The target is an alkylhydroperoxidase family enzyme from Sphingomonadaceae, carrying a CxxC motif according to its annotation, with the sequence: MRLNEPRVQPVTDEELNEEQKSILDGFNEIARNLKLFRTILKYPNAFKALTAWGNYIQSKKNDLQGRKKEIVVLRTSWNTKAAYEWSHHSRIGLHAGLTADEIEAIKKDPDAHDWDPSERVLIKAVDDLYADDFVTNETWSEMTQHYSEKEMMDIVMTCGHYTQISRICNSFGIGLDEGAPRDEDLVKLA

The starting design is a 63-residue minibinder: MDIKRYKKLKELLKKLKEEKERYDKADPDDEDVNWFMAQYIPVNIETTENMIKQMEEEDAKNQ

Modelled complex:
């Protein structure tokens, strides 16, 4: 890891004010202790804004769902070297129907694995966004063969959300949560 | 076995499973649902189940 300790320390129970306690009451006992949440919660207005947008991204109203969403998230976290994001989403991906072999394949060239074409193009779109903040005309044209306009908007917006989370996790030095998996390839990039 | 911790984990697991059912059945338009947190619930359940299993296995070894 590139940092020995967080640049922004997560808020402790002893440090919580009444507003922060009230916000945490909406989270279960495990989720309220996630270091990502405890770091951003130091500034409740930022936390509320992030969770308002995050609620859309995670809601059933987002047309990108299940294993396809997790392919986008995992490829984003791989490209951005976001060990924290990968740690949680490698498990979430398994629950969403990805196999361990597919999760490892997300680290590789999309053409090196036998992806369904609708899923391979998701990886290409994430790579385009990472390289240039622009889904190329070729990738976009291929996406239209598999996805509606609304789905393509949700793909781009979901990638953007997790790119923001990656910047937060990486730049603030947010450590892995206790008991969460540690990806050896991402740890080495520190 | 730490009986107090064990009972607390069992209660937590029950709450997490009830929460998952509520999330799975929730109306997409329900603005009171914390969708941001909900993405973690399956992993929270798995983690809690593993902690309980580990405690049960240690207790069985001591018998």
């Amino acid at each position: 890891m590139r940092l020995n300790e967080p640049r922004v320390q997560p808020v402790t129970d002893e440090e919580l004010n009444e507003e922060q306690k009230s916000i945490l009451d909406g989270f279960n006992e495990i989720a309220r202790n996630l270091k990502l949440f405890r770091t951003i919660l130091k500034y409740p207005n930022a936390f509320k804004a992030l969770t308002a947008w995050g609620n859309y991204i995670q809601s059933k109203k987002n047309d990108l769902q299940g294993r396809k969403k997790e392919i986008v998230v995992l490829r984003t976290s791989w490209n951005t070297k976001a060990a924290y994001e990968w740690s949680h989403h490698s498990r979430i991906g398994l629950h969403a129907g990805l196999t361990a072999d597919e999760i490892e394949a997300i680290k590789k060239d999309p053409d090196a694995h036998d992806w369904d074409p609708s899923e391979r193009v998701l990886i290409k779109a994430v790579d385009d966004l990472y390289a240039d903040d622009f889904v190329t005309n070729e990738t976009w044209s291929e996406m239209t063969q598999h996805y509606s306009e609304k789905e393509m908007m949700d793909i781009v917006m979901t990638c953007g959300h997790y790119t923001q989370i990656s910047r937060i996790c990486n730049s603030f030095g947010i450590g892995l949560d206790e008991g969460a998996p540690r990806d050896e390839d991402l740890v080495k990039l520190a | 076995m730490d009986i107090k911790r064990y009972k607390k984990l069992k209660e937590l697991l029950k709450k997490l499973k009830e929460e998952k059912e509520r999330y799975d059945k929730a109306d997409p338009d329900d603005e009171d649902v914390n969708w941001f947190m909900a993405q973690y619930i399956p992993v929270n359940i798995e983690t809690t189940e593993n902690m309980i299993k580990q405690m049960e296995e240690e207790d069985a070894k001591n018998q």

The target's site comprises a stretch from Gly26 to Phe37, another from Thr51 to Lys61, and a helical face bearing His88, Arg91, Ile92 and His95. The binder's first helix lies against target residues 28 to 30, its connecting loop passes the target's Lys60 and Lys61, and its second helix spans the site. All structures and outcomes here are predictions from models, and none has been checked by experiment. Each variant is built on, and compared with, the best design so far, called the template.

## Positions 26, 34, 37 and 40

The first variant has tyrosine in place of Ala26, valine in place of Asn34, isoleucine in place of Met37 and valine in place of Tyr40. It ranks far worse, and the model cannot place it reliably on the target. In the template, Met37 rests on the target's Phe27, Asn28 and Ala31, and Tyr40 on its Leu34, Phe37, His88 and Ile92. Shorter, branched side chains may not reach these surfaces, though no one change can be blamed.

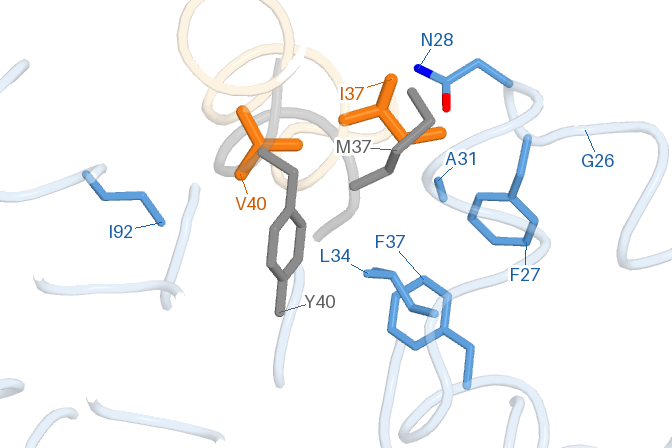
Isoleucine in place of Met37 and valine in place of Tyr40 near the target's Phe27, Leu34, Phe37 and Ile92, with old side chains gray, new ones orange and target residues blue. The close-ups each come from a single predicted structure, whose polar contacts are dashed; a bond that most other predictions lack is treated as absent in the text.

## Positions 24, 36, 43 and 46

With serine in place of Asp24, methionine in place of Phe36, threonine in place of Val43 and phenylalanine in place of Glu46, predicted binding is much weaker. No dependable complex emerges. Phenylalanine cannot reproduce Glu46's hydrogen bond to the target's His95, and threonine brings a hydroxyl to where Val43 meets the target's Arg91 and Ile92. Either might contribute.

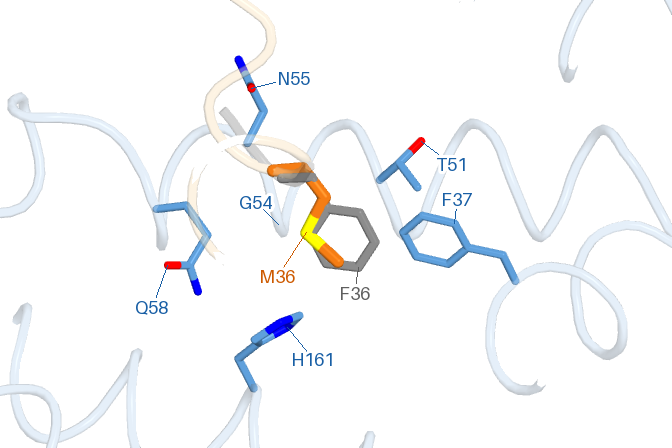
Methionine in place of Phe36, beside the target's Phe37, Thr51, Gly54 and Asn55.

## Positions 16, 26, 28 and 36

This variant carries valine in place of Leu16, serine in place of Ala26, histidine in place of Pro28 and leucine in place of Phe36. Predicted affinity decreases sharply. The original residues touch the target at Asn28, at Lys60 and around Gly54, but the variant's position is too uncertain to reveal which disturbance matters.

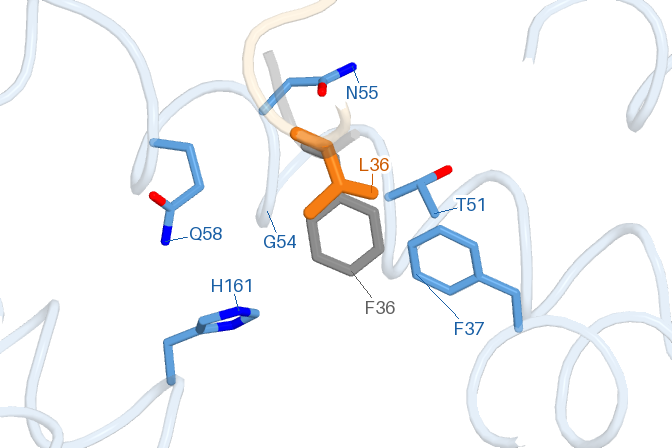
Leucine in place of Phe36, beside the target's Phe37, Thr51, Gly54 and Asn55.

## Position 28

Alanine in place of Pro28, on its own, ranks about level with the template. Alanine still touches the target's Lys60, although the binder's Asp29 no longer lies against the target's Lys61. The proline ring appears dispensable in this loop.

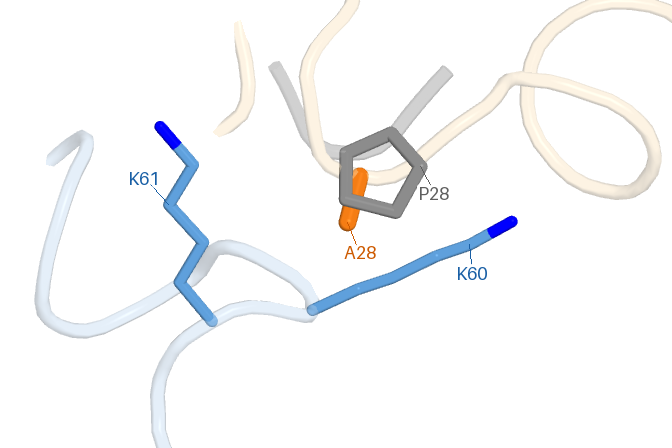
Alanine in place of Pro28, near the target's Lys60 and Lys61.

## Positions 19, 34, 43 and 46

Lysine in place of Glu19, glycine in place of Asn34, arginine in place of Val43 and aspartate in place of Glu46 give much lower predicted affinity. Again the binding arrangement is unresolved. Glu19, Asn34 and Glu46 originally hydrogen-bond to the target's Asn28, Gly26 backbone and His95, respectively. Those bonds are put at risk, and arginine at 43 could be repelled by the target's Arg91.

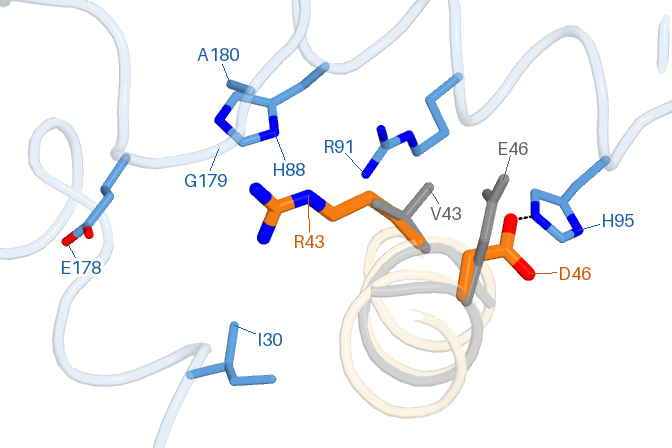
Arginine in place of Val43 and aspartate in place of Glu46, near the target's His88, Arg91 and His95.

## Positions 36 and 39

With valine in place of Phe36 and proline in place of Gln39, predicted binding is stronger. Valine keeps the contacts with the target's Thr51 and Gly54 and the backbone hydrogen bond to Asn55, loses Phe37, and now nestles against Phe27 and Asn55. Proline gives up glutamine's hydrogen bonds to the target's His89 and Tyr162, but stays on Gln58 and adds Ile92.

Compact nonpolar shapes may suit this patch, and proline is often tolerated near the start of a helix. The separate contributions are unknown, and both changes enter the template.

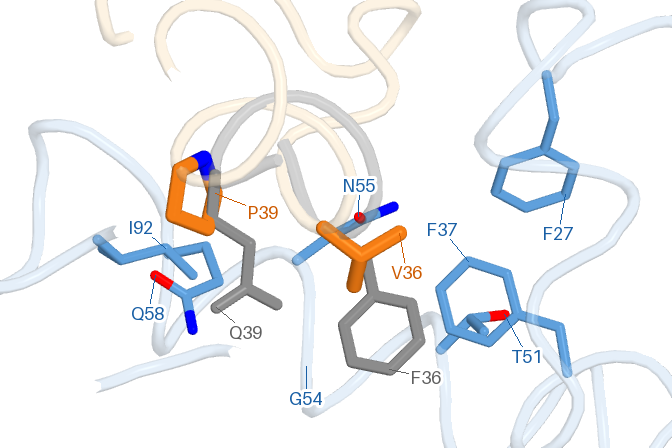
Valine in place of Phe36 and proline in place of Gln39, among the target's Phe27, Thr51, Gly54, Asn55, Gln58 and Ile92.

## Position 47

Aspartate in place of Thr47 increases predicted affinity. Threonine's hydrogen bond to the target's Arg91 becomes a salt bridge, and the binder's Met37 regains a contact with the target's Asn28 that the previous variant lost. Pairing a carboxylate with the positive arginine is the likely explanation for this isolated change. Asp47 is carried forward.

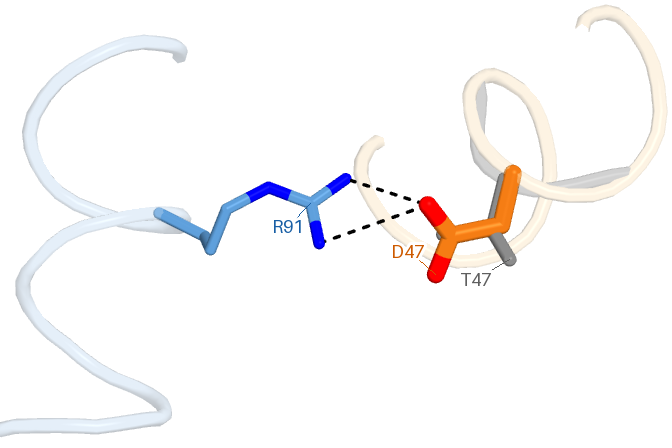
Aspartate in place of Thr47, facing the target's Arg91.

## Positions 8 and 28

Histidine in place of Lys8, together with alanine in place of Pro28, leaves predicted binding essentially unchanged. Histidine hydrogen-bonds to the target's Glu29, where lysine had no lasting contact, and alanine behaves as before. An added hydrogen bond need not pay, perhaps because it only replaces bonds to water. The template stands.

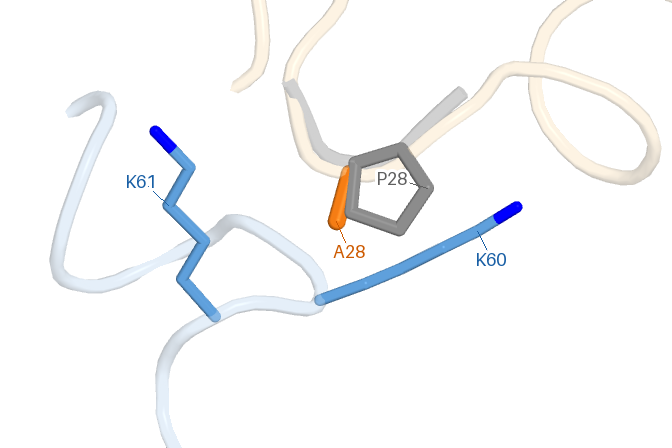
Alanine in place of Pro28, alongside the target's Lys60 and Lys61.

## Positions 28 and 44

A variant with alanine in place of Pro28 and glutamine in place of Asn44 ranks about the same as the template. The longer amide stays on the target's Ile30 and hydrogen-bonds to its Asn28, a bond Asn44 made in the starting design but lacks in the template. The binder's Glu19 and Met37 meanwhile lose packing against Asn28, possibly offsetting the gain. Neither change is kept.

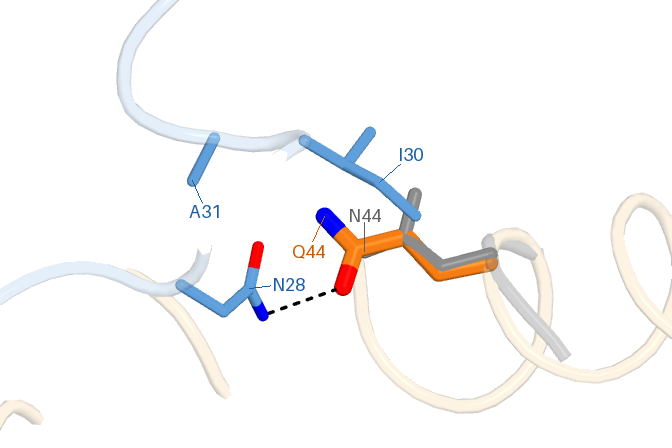
Glutamine in place of Asn44, near the target's Asn28, Ile30 and Ala31.

## Positions 19 and 38

With isoleucine in place of Glu19 and asparagine in place of Ala38, predicted affinity is far lower. Isoleucine only grazes the target's Asn28 and cannot replace glutamate's hydrogen bond. Asn38 gains a bond to the target's Gln58 backbone, but the binder's Asn34 loses its bond to the target's Gly26. Weakened anchoring around target residues 26 to 29 may outweigh the new contact.

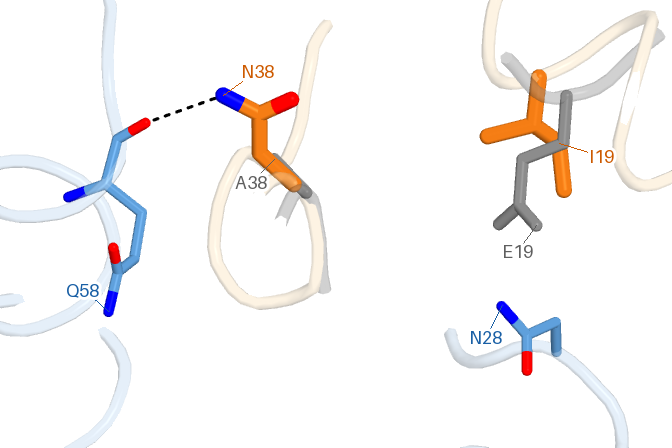
Isoleucine in place of Glu19 and asparagine in place of Ala38, with the target's Asn28 and Gln58.

## Positions 12, 16, 19 and 34

Next come tyrosine in place of Leu12, isoleucine in place of Leu16, glutamine in place of Glu19 and serine in place of Asn34. The variant ranks much worse. Both leucines had rested on the target's Ile30, which tyrosine scarcely reaches and isoleucine leaves. The hydrogen bonds to the target's Asn28 and Gly26 vanish, and the binder's Val36 slips off the target's Gly54 and Asn55. Together, even largely conservative changes seem able to loosen this edge.

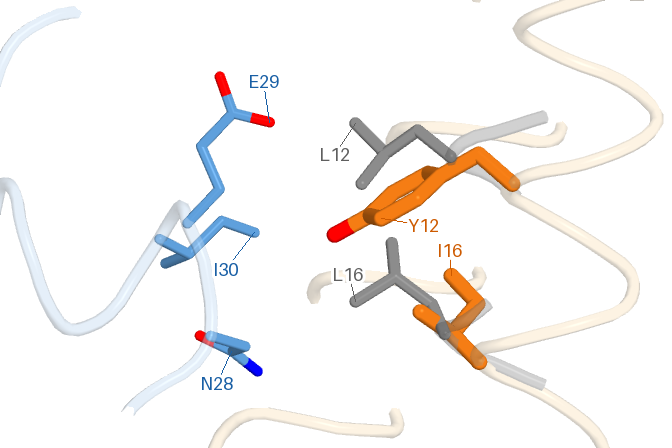
Tyrosine in place of Leu12 and isoleucine in place of Leu16, near the target's Asn28, Glu29 and Ile30.

## Positions 15 and 39

Predicted binding is weaker with alanine in place of Lys15 and threonine in place of Pro39. Lysine had only brushed the target's Glu29, and alanine has no steady contact. Threonine keeps the target's Ile92 and hydrogen-bonds to Gln58, but the binder's Leu12 and Val36 lose the target's Glu29 and Phe27, respectively. Losing proline's shape or lysine's charge could be responsible.

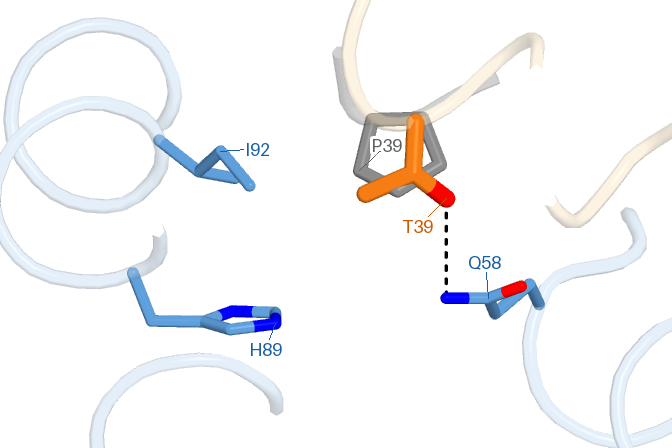
Threonine in place of Pro39, near the target's Gln58, His89 and Ile92.

## Positions 8, 23, 41 and 44

This variant combines histidine in place of Lys8, histidine in place of Tyr23, leucine in place of Ile41 and glutamine in place of Asn44. It ranks better. His8 both hydrogen-bonds to and leans on the target's Glu29, while Gln44 bonds to its Asn28. His23 preserves the backbone bond to the target's Lys60, and Leu41, like isoleucine, only skims Asn28.

His8 and Gln44 each brought no gain alongside Ala28, so the benefit may lie in the combination or in the other changes; the contacts do not decide. All four join the template.

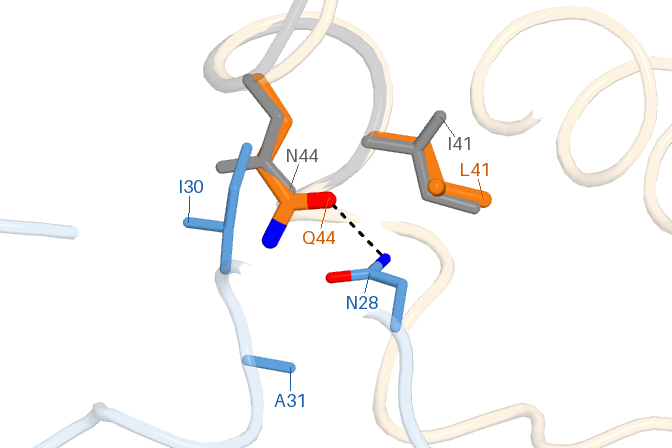
Glutamine in place of Asn44 and leucine in place of Ile41, near the target's Asn28, Ile30 and Ala31.

## Positions 28 and 40

Alanine in place of Pro28 and histidine in place of Tyr40 make little difference to predicted affinity. Histidine holds the target's His88 and Ile92 but not Leu34, and alanine holds Lys60 but not Lys61. A smaller ring seems adequate at 40, though the template keeps both original residues.

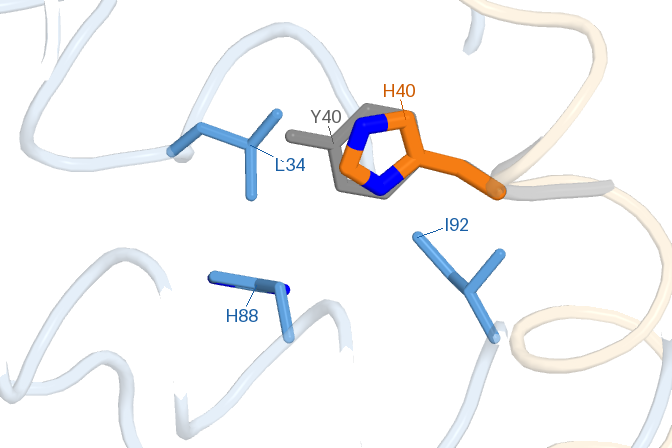
Histidine in place of Tyr40, near the target's Leu34, His88 and Ile92.

## Position 28 revisited

Alanine in place of Pro28, alone on the current template, again ranks about equally. Contact with the target's Lys60 persists, and losing Lys61 carries no evident cost. Proline stays.

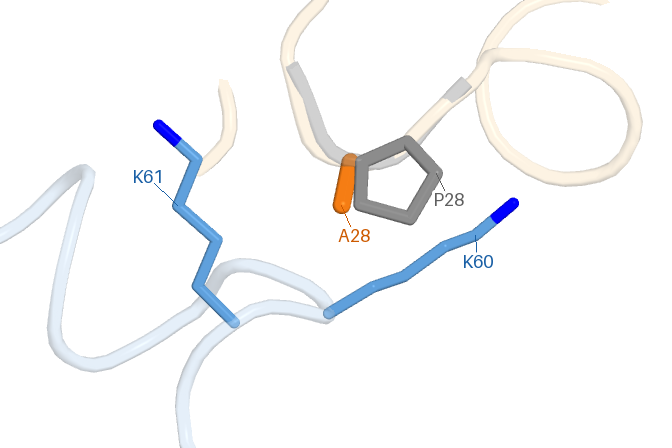
Alanine in place of Pro28, next to the target's Lys60 and Lys61.

## The resulting design

The best design carries His8, His23, Val36, Pro39, Leu41, Gln44 and Asp47. It ranks far better than the start, and its interface is modelled with confidence. Its sequence is: MDIKRYKHLKELLKKLKEEKERHDKADPDDEDVNWVMAPYLPVQIEDTENMIKQMEEEDAKNQ

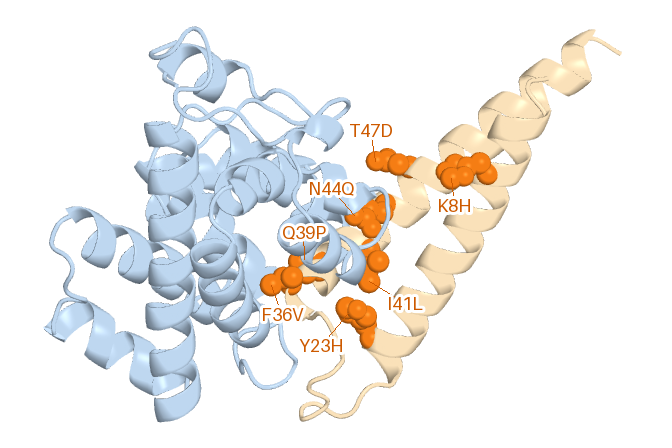
The final complex, with the target pale blue, the binder pale orange and the side chains that differ from the start as orange spheres.

## What this target wants

The predictions favor a largely nonpolar center on the binder's second helix: Trp35 along the target's Asn55 to Lys60, compact Val36 and Pro39 as a pair, Met37 on the target's Phe27, and a ring at 40 with Val43 against its Ile92. They also favor negative charge facing the target's Arg91, most clearly Asp47, with Glu46 bridging Arg91 and His95.

Along target residues 26 to 30, the preferred design keeps leucines at 12 and 16 and hydrogen-bonding side chains at 8, 19, 34 and 44. Binder position 28 accepts proline or alanine.

The predictions argue against replacing Glu19 or Asn34, and against positive charge near the target's Arg91, although these warnings come only from combined changes. They give little reason to add a hydrogen bond at the expense of existing contacts.